Mutating a minibinder against a glyoxalase superfamily protein

The target is a Glyoxalase/Bleomycin resistance protein/Dioxygenase superfamily protein from Bacteroidota.

Target sequence: MTINHLNLPVSNVAEATTFFESHFDFKCLETKGDNMIAVLRNPADFTLVLMSSKMNRNENTTYPDAFHIGFILDSTEKVNETFSKLKAGGIQLEREPQKIRDSFGFYFYFGELFIEVAHYLD

Starting binder sequence: NEEEEDNDEFMDLFQQLITDFLYGGSIEEMINYLERMKKILSKRPATEQEKELVKLAEELIEDLKEEENQ

Folding the sequences together gives this model.
């Protein structure tokens, strides 16, 4: 059993669509309502639905404390490649990828979204 | 209060409609949710957000109807 989709509220659907397409191997399959909704899919058949925060109760734009999403990659080499591509794309990155217990990776913010990129070590 | 309760019900109906749109619910169920959303709004002035969400819901239903005809 795996999680196969996520509905993710974001403050700017067009920007988030470009971000996930550029850096995390998603493809936008469709958009609705003048970018109120974007349906993205990656090669693992995971569905990411980006939804404008304008659809939230009170148009809330914040996430609960501790909320984040994580991308687990196949190797430390892929973690480093992802870091370099994000940096080249202008994403603010505070620290280089590093080993933390059983993983090798890094964390960063895209807008208010906290994102983990890591590889689990054997 | 009653206005907050109506908005909560409106937002619950909208989320059910969106779930049907995204994950294969029926057009008839989506129409039912939209009719109930509109009924809530007939009782008092809609907020700007509620107006926008009704418009979006109508567009989503129309898009599905067009897909069924192809």
């Amino acid at each position: 059993m795996t999680i196969n989709h996520l509905n993710l509220p974001v403050s700017n659907v067009a920007e988030a669509t470009t971000f996930f397409e550029s850096h995390f191997d998603f493809k936008c399959l469709e958009t609705k309502g003048d970018n109120m909704i974007a349906v993205l899919r990656n090669p693992a058949d995971f569905t990411l639905v980006l939804m404008s925060s304008k659809m939230n109760r009170n148009e809330n734009t914040t996430y609960p404390d501790a909320f984040h999403i994580g991308f687990i990659l196949d190797s430390t080499e892929k973690v480093n490649e992802t870091f370099s591509k994000l940096k080249a794309g202008g994403i603010q990155l505070e620290r280089e990828p590093q080993k933390i217990r059983d993983s090798f990776g890094f964390y960063f913010y895209f807008g208010e979204l906290f994102i983990e990129v890591a590889h689990y070590l054997d | 209060n009653e206005e907050e309760e109506d908005n909560d019900e409106f937002m619950d109906l909208f989320q059910q409609l969106i779930t049907d749109f995204l994950y294969g619910g029926s057009i008839e169920e989506m129409i039912n949710y939209l009719e109930r959303m509109k009924k809530i709004l007939s009782k008092r002035p809609a907020t700007e957000q509620e107006k926008e969400l009704v418009k979006l819901a109508e567009e989503l239903i129309e898009d599905l109807k067009e897909e069924e005809n192809q």

Nothing here is measured; structures and binding effects alike are computational predictions.

1. Phe14Leu with Asp63His produces weaker predicted binding than the starting design, our first reference. On the binder's first helix, Phe14 rests against target Met55, which the smaller leucine only grazes. On its third helix, Asp63 forms a salt bridge with target Lys32; histidine still touches and hydrogen-bonds to that lysine but lacks the negative charge. Either loss could be responsible.

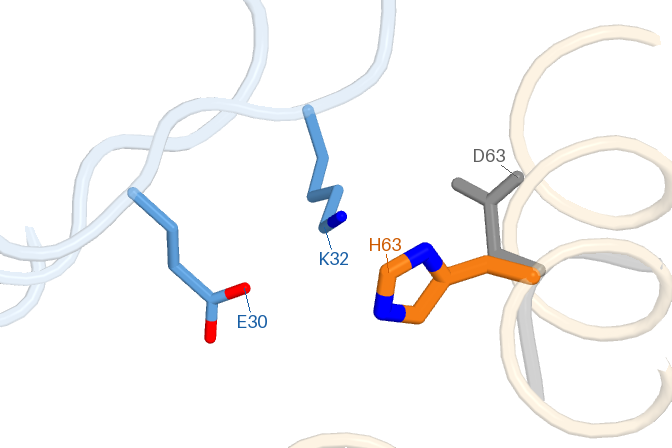
Asp63His beside target Glu30 and Lys32, with the old side chain in gray, the new one in orange and target residues in blue. Only one of the repeated predictions is pictured each time, with dashes for its possible hydrogen bonds; the text goes by what most predictions agree on, which may be fewer bonds.

2. The Tyr23Phe, Glu67Trp mutant is predicted to be a weaker binder than the reference. Phenylalanine keeps the ring against target His5 but has no hydroxyl for the hydrogen bond to target Asn7. Binder position 67 makes no lasting contact either way, so the missing hydroxyl is the likelier cause.

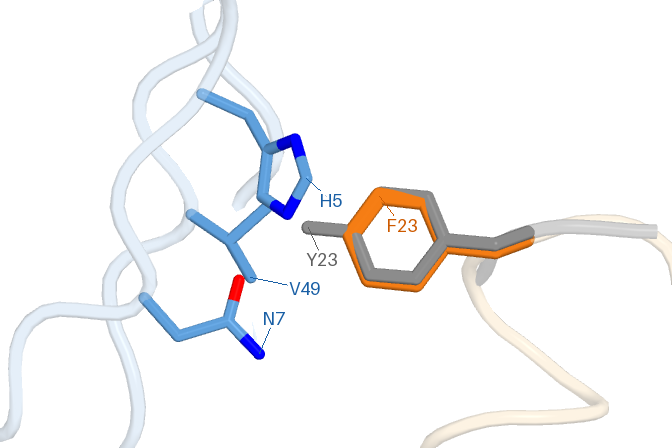
Tyr23Phe with target His5, Asn7 and Val49.

3. Adding Asn7Tyr to the binder should make binding tighter. The binder's asparagine has no regular partner, whereas the longer tyrosine hydrogen-bonds to the backbone of target Asn58. Target Met55 also gains a backbone hydrogen bond from binder Gln15 and contact with binder Ile18 and Leu56, suggesting that the tyrosine helps seat this whole stretch of the target. This mutant becomes the reference.

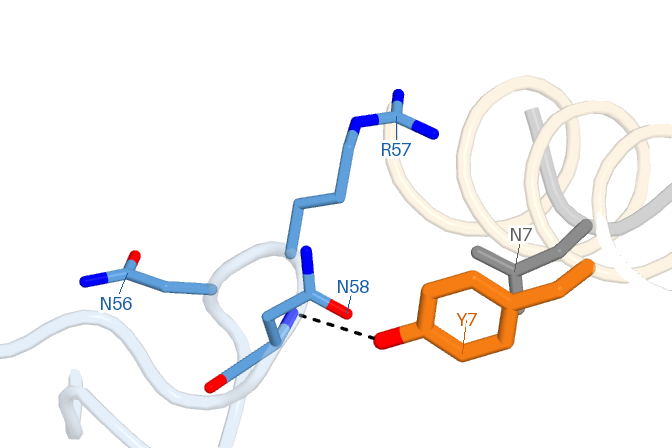
Asn7Tyr with target Asn56, Arg57 and Asn58.

4. Given Asp8Gln and Phe14Val, predicted binding stays about level. Glutamine trades the salt bridge with target Arg57 for a neutral hydrogen bond, and valine falls short of target Met55. Binder Gln15 loses its hydrogen bond, while binder Ile18 picks up target Ile37. That gain may compensate, but the contacts do not fully explain the tolerance. Neither mutation is kept.

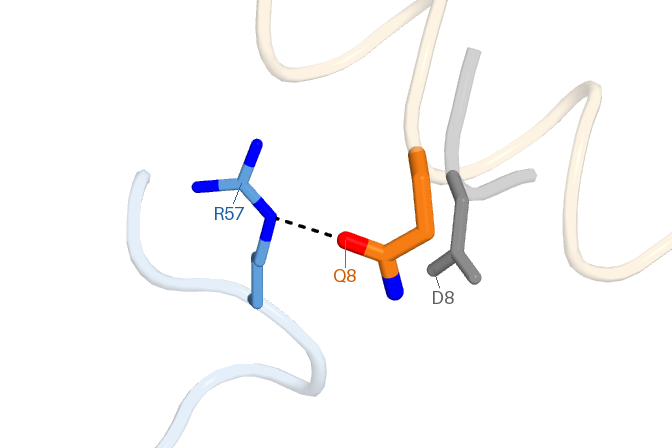
Asp8Gln next to target Arg57.

5. Leu22Ala together with Leu56Trp produces far weaker predicted binding. Binder Leu22 lies against target Val49, which alanine scarcely reaches. Tryptophan keeps the contacts of Leu56 with target Met36 and Met55 and extends to Gly33 and Ile37, while binder Gln15 and Ile18 let go of Met55. A hydrophobic gap at one site, crowding at the other, or both could account for the result.

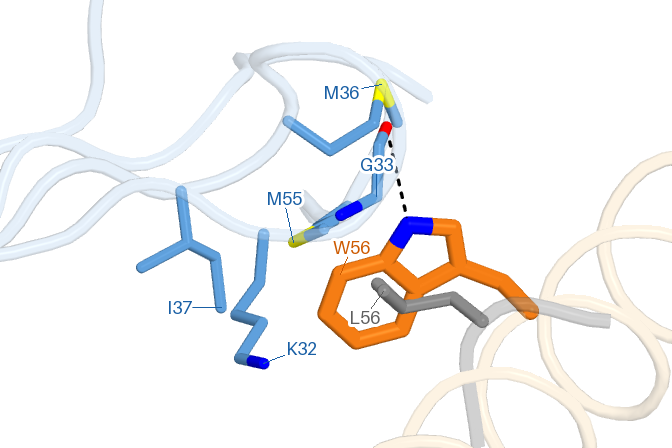
Leu56Trp among target Lys32, Gly33, Met36, Ile37 and Met55.

6. The Tyr7Phe, Gln49Lys mutant is modelled as a weaker binder than the reference. Without its hydroxyl, the binder's ring at position 7 leans on target Arg57 and loses the bond to the Asn58 backbone. Binder Gln49 hydrogen-bonds to the target backbone at Lys54 and Asn56 and touches Glu59; lysine bonds at Asn56 and Arg57 instead. Both mutations alter the hold on the target backbone, and their effects cannot be separated.

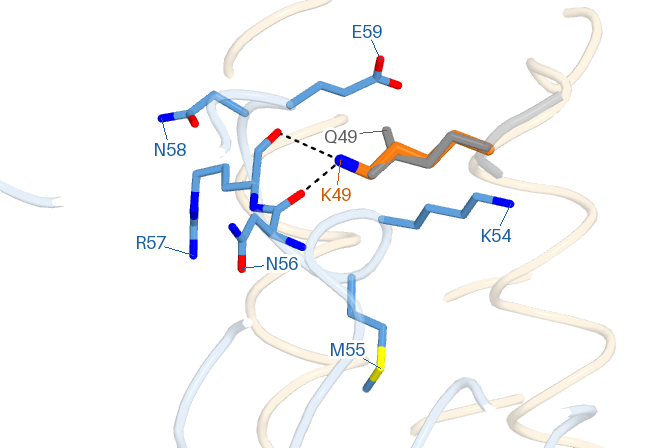
Gln49Lys alongside the target segment from Lys54 to Glu59.

7. Introducing Tyr7Gly and Leu22Val should make binding much weaker. Glycine gives up the bond to target Asn58, only brushes Arg57, and is generally unfavorable in a helix. Valine still meets target Val49, while binder Ile18 shifts from target Met55 to Met51. Removing the tyrosine probably matters, though a beta-branched valine may also suit the helix less well than leucine.

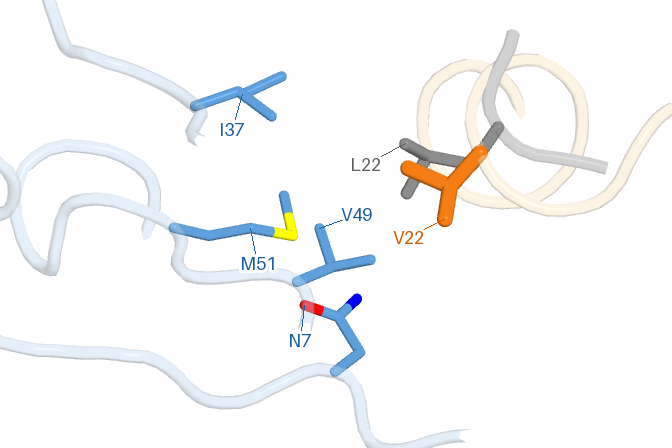
Leu22Val with target Asn7, Ile37, Val49 and Met51.

8. With Asn32Ser and Glu50Gln, computed binding stays roughly level. These positions, on the binder's second and third helices, have no persistent contact with the target before or after. Mild polar swaps there appear to be tolerated, and the reference is unchanged.

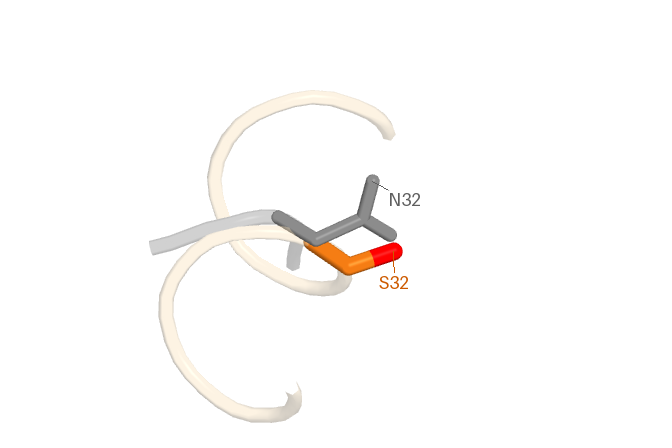
Asn32Ser, with no target residue near enough to draw.

9. Glu52Gln leaves predicted binding essentially unaltered. The glutamate, on the binder's third helix, only skims target Lys54, and the neutral glutamine settles against target Met36 instead. This looks like an exchange of one minor contact for another, and it is not carried forward.

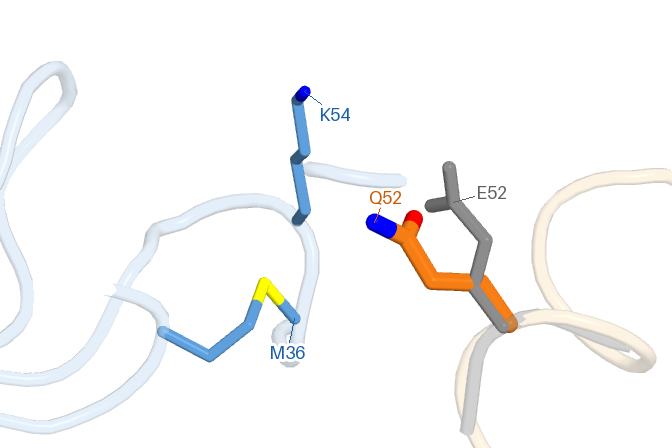
Glu52Gln with target Met36 and Lys54.

10. The Phe14Tyr, Phe21Tyr mutant is expected to bind more weakly than the reference. The binder's ring at position 14 still meets target Met55, but at 21 it goes from resting on target Lys32 to glancing contact with Glu30 and Lys32. Binder Gln15 loses its hydrogen bond, and binder Leu56 leaves target Met36. One or both added hydroxyls may disturb the fit.

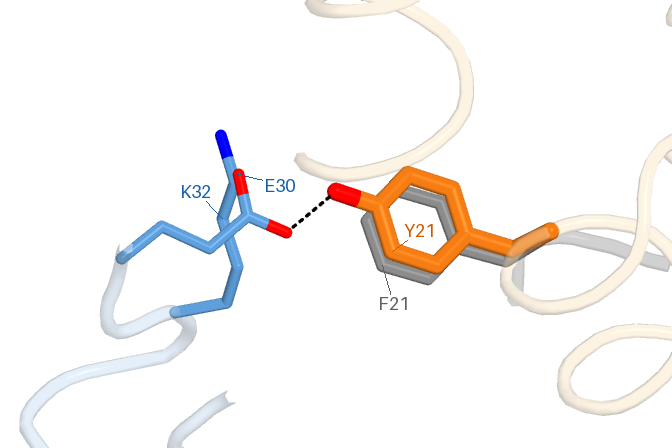
Phe21Tyr near target Glu30 and Lys32.

11. Putting Tyr7Gly and Tyr23Thr into the binder should weaken binding greatly. Glycine again loses the bond to the target's Asn58 backbone. Binder Tyr23 lies against target His5 and Asn7 and hydrogen-bonds to the latter, and the short threonine keeps none of this. The size of the effect is consistent with releasing separate parts of the target at once.

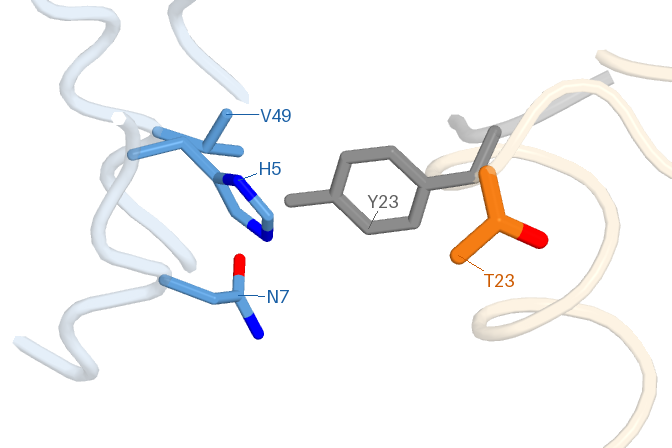
Tyr23Thr with target His5, Asn7 and Val49.

12. Given Asp8Ser and Leu56Ala, predicted binding drops. Serine hardly reaches target Arg57, so the salt bridge goes, and alanine keeps target Met36 but loses Met55. The changes spread: binder Tyr23 leaves target His5, binder Asp63 loses its salt bridge to target Lys32, and binder Glu59 approaches the like-charged target Asp34. New contacts from binder Phe21 to target Ile37 and binder Leu60 to target Gly33 apparently do not make up the difference.

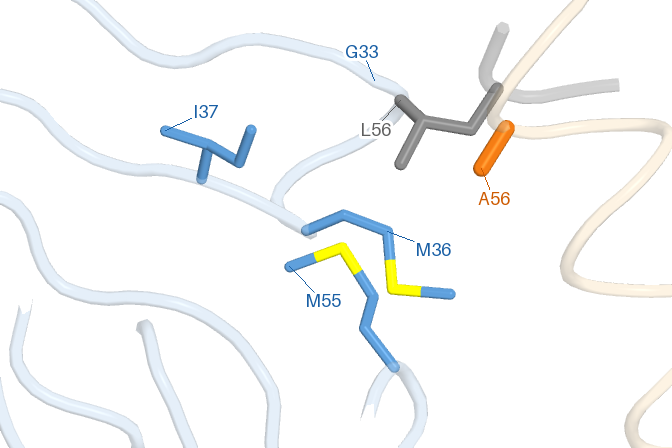
Leu56Ala with target Gly33, Met36, Ile37 and Met55.

13. What Leu53Glu produces is weaker predicted binding. This third-helix leucine sits against target Met55, whereas glutamate makes only marginal contact with Lys54 and Met55. Binder Gln15 and Ile18 also disengage from Met55, and binder Leu56 from target Met36. The mutation stands alone, so the effect belongs to it, probably because a carboxylate is a poor partner for a nonpolar methionine side chain.

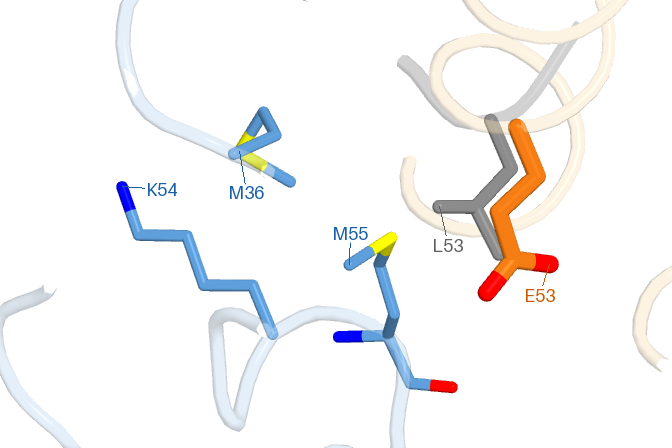
Leu53Glu with target Met36, Lys54 and Met55.

14. The Gln15Leu mutant is predicted to bind about as well as the reference. Leucine cannot make the glutamine's hydrogen bond to the backbone of target Met55 and finds no stable substitute, and binder Ile18 also comes away from Met55. Both contacts therefore seem dispensable, and their loss is unlikely by itself to explain the earlier setbacks. The binder keeps Gln15.

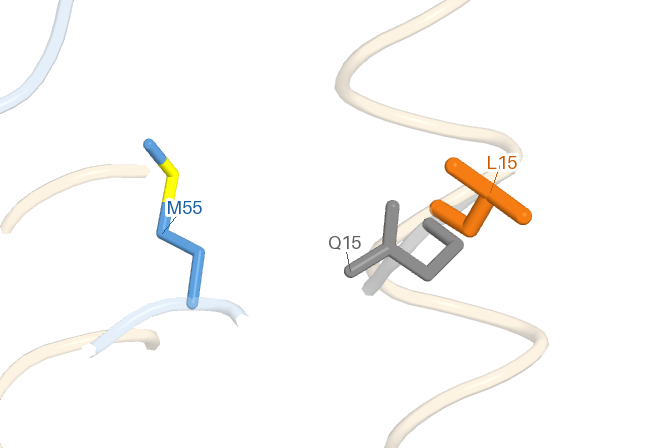
Gln15Leu beside target Met55.

15. Adding Phe21Tyr and Lys65Ile should make binding tighter. The binder's ring stays against target Lys32, and its new hydroxyl hydrogen-bonds to target Glu30, while position 65 has no consistent target partner either way. The new bond is the natural explanation, although neither mutation is isolated. The same tyrosine does not make that bond in mutant 10, perhaps because Phe14Tyr changes how the helix sits. Phe21Tyr and Lys65Ile both join the reference.

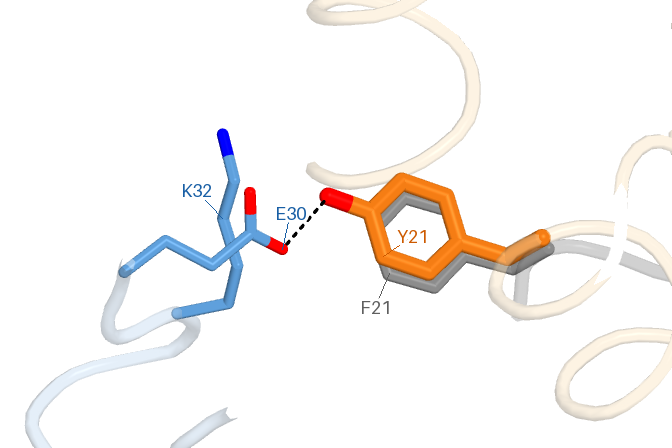
Phe21Tyr with target Glu30 and Lys32.

16. With Thr19Asn and Glu62Arg, predicted binding rises. Neither original binder residue holds the target; Asn19 just brushes target Asn7, and Arg62 forms no lasting contact. Binder Leu56 does gain contact with target Lys32, which hints at a small adjustment in fit, but the contacts do not really explain the improvement. This mutant becomes the reference.

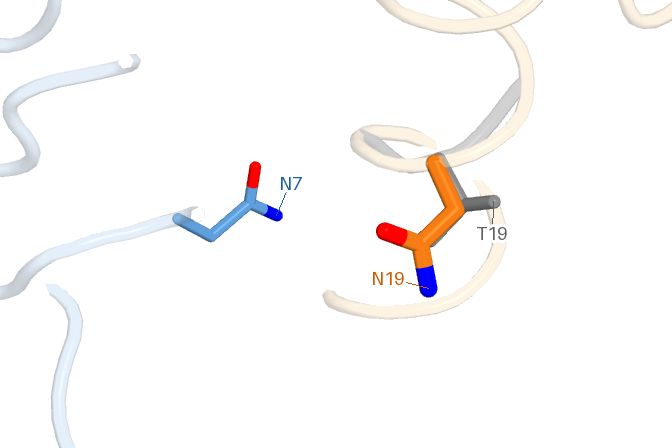
Thr19Asn near target Asn7.

17. Leu56Trp with Leu60Ala produces far weaker computed binding. Both binder leucines lie against target Lys32, and neither replacement does: tryptophan spreads over target Gly33, Met36, Ile37 and Met55, while alanine loses touch with the target. Binder Glu59 also loses its hydrogen bond to the Gly33 backbone. As in mutant 5, the indole may be too bulky, but both times it comes with a leucine cut to alanine, so it cannot take the blame alone.

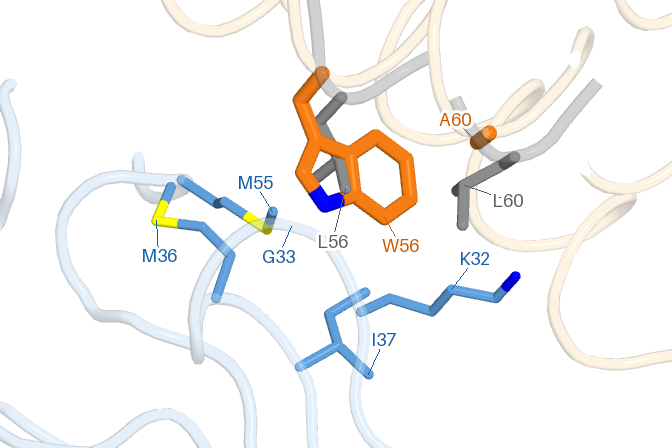
Leu56Trp and Leu60Ala with target Lys32, Gly33, Met36, Ile37 and Met55.

18. The Glu2Gln mutant is essentially no different from the reference in predicted binding. Near the binder's amino terminus, neither side chain engages the target, so the charge there seems to matter little. The mutation is not kept.

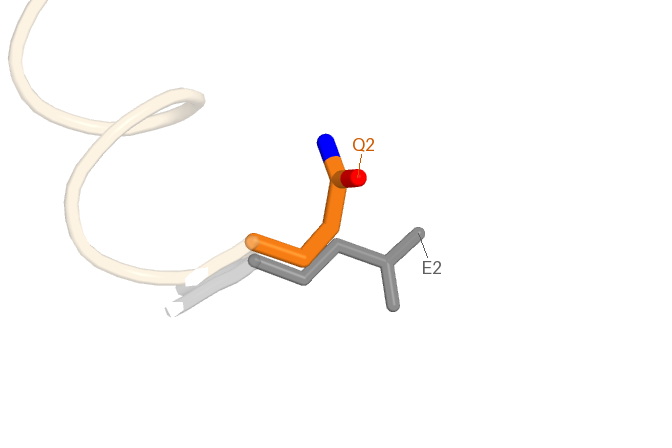
Glu2Gln, with no target residue close enough to show.

The best design overall is mutant 16, which carries Asn7Tyr, Thr19Asn, Phe21Tyr, Glu62Arg and Lys65Ile. It is predicted to bind far better than the starting design, and its interface is modelled with confidence.

Final binder sequence: NEEEEDYDEFMDLFQQLINDYLYGGSIEEMINYLERMKKILSKRPATEQEKELVKLAEELIRDLIEEENQ

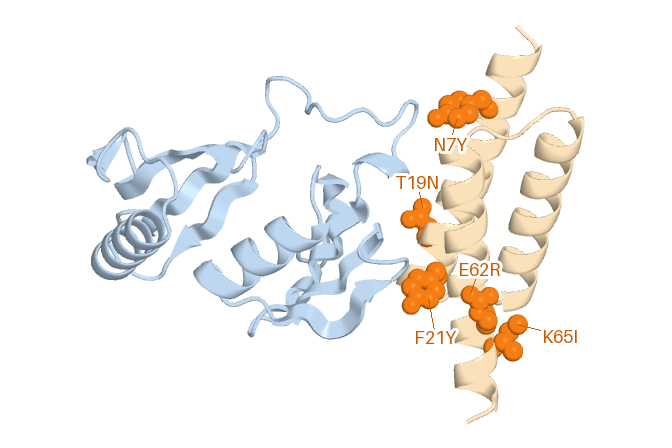
The whole final complex, with the target in pale blue, the binder in pale orange and side chains that differ from the start as orange spheres.

For this target, the predictions favor a hydrophobic face on the binder's first and third helices. Binder Phe14, Ile18, Leu53 and Leu56 gather around target Met55, with Leu56 also reaching target Met36. Binder Leu22 covers target Val49, and binder Leu56 and Leu60 lie against target Lys32. Leucine appears well matched at positions 22, 53, 56 and 60, with the cleanest evidence at 53. Position 14 is less clear-cut, since valine is tolerated in one pairing.

They also favor tyrosines whose hydroxyls have partners: binder Tyr7 with the target's Asn58 backbone, Tyr21 with target Glu30, and Tyr23 with target Asn7. Only the benefit of Tyr7 is shown by a mutation on its own. The best model retains binder Gln49 against the target backbone at Lys54 and Asn56, and sets acids opposite basic residues, with binder Asp8 and Asp12 facing target Arg57 and binder Asp63 facing target Lys32. The Asp8 salt bridge and the Gln15 hydrogen bond appear optional.

The predictions argue against glutamate at binder position 53. With less certainty, because the mutations come in pairs, they also argue against removing the hydroxyl or ring at 7 or 23, shrinking the leucines at 22, 56 or 60, and placing tyrosine at 14 or tryptophan at 56.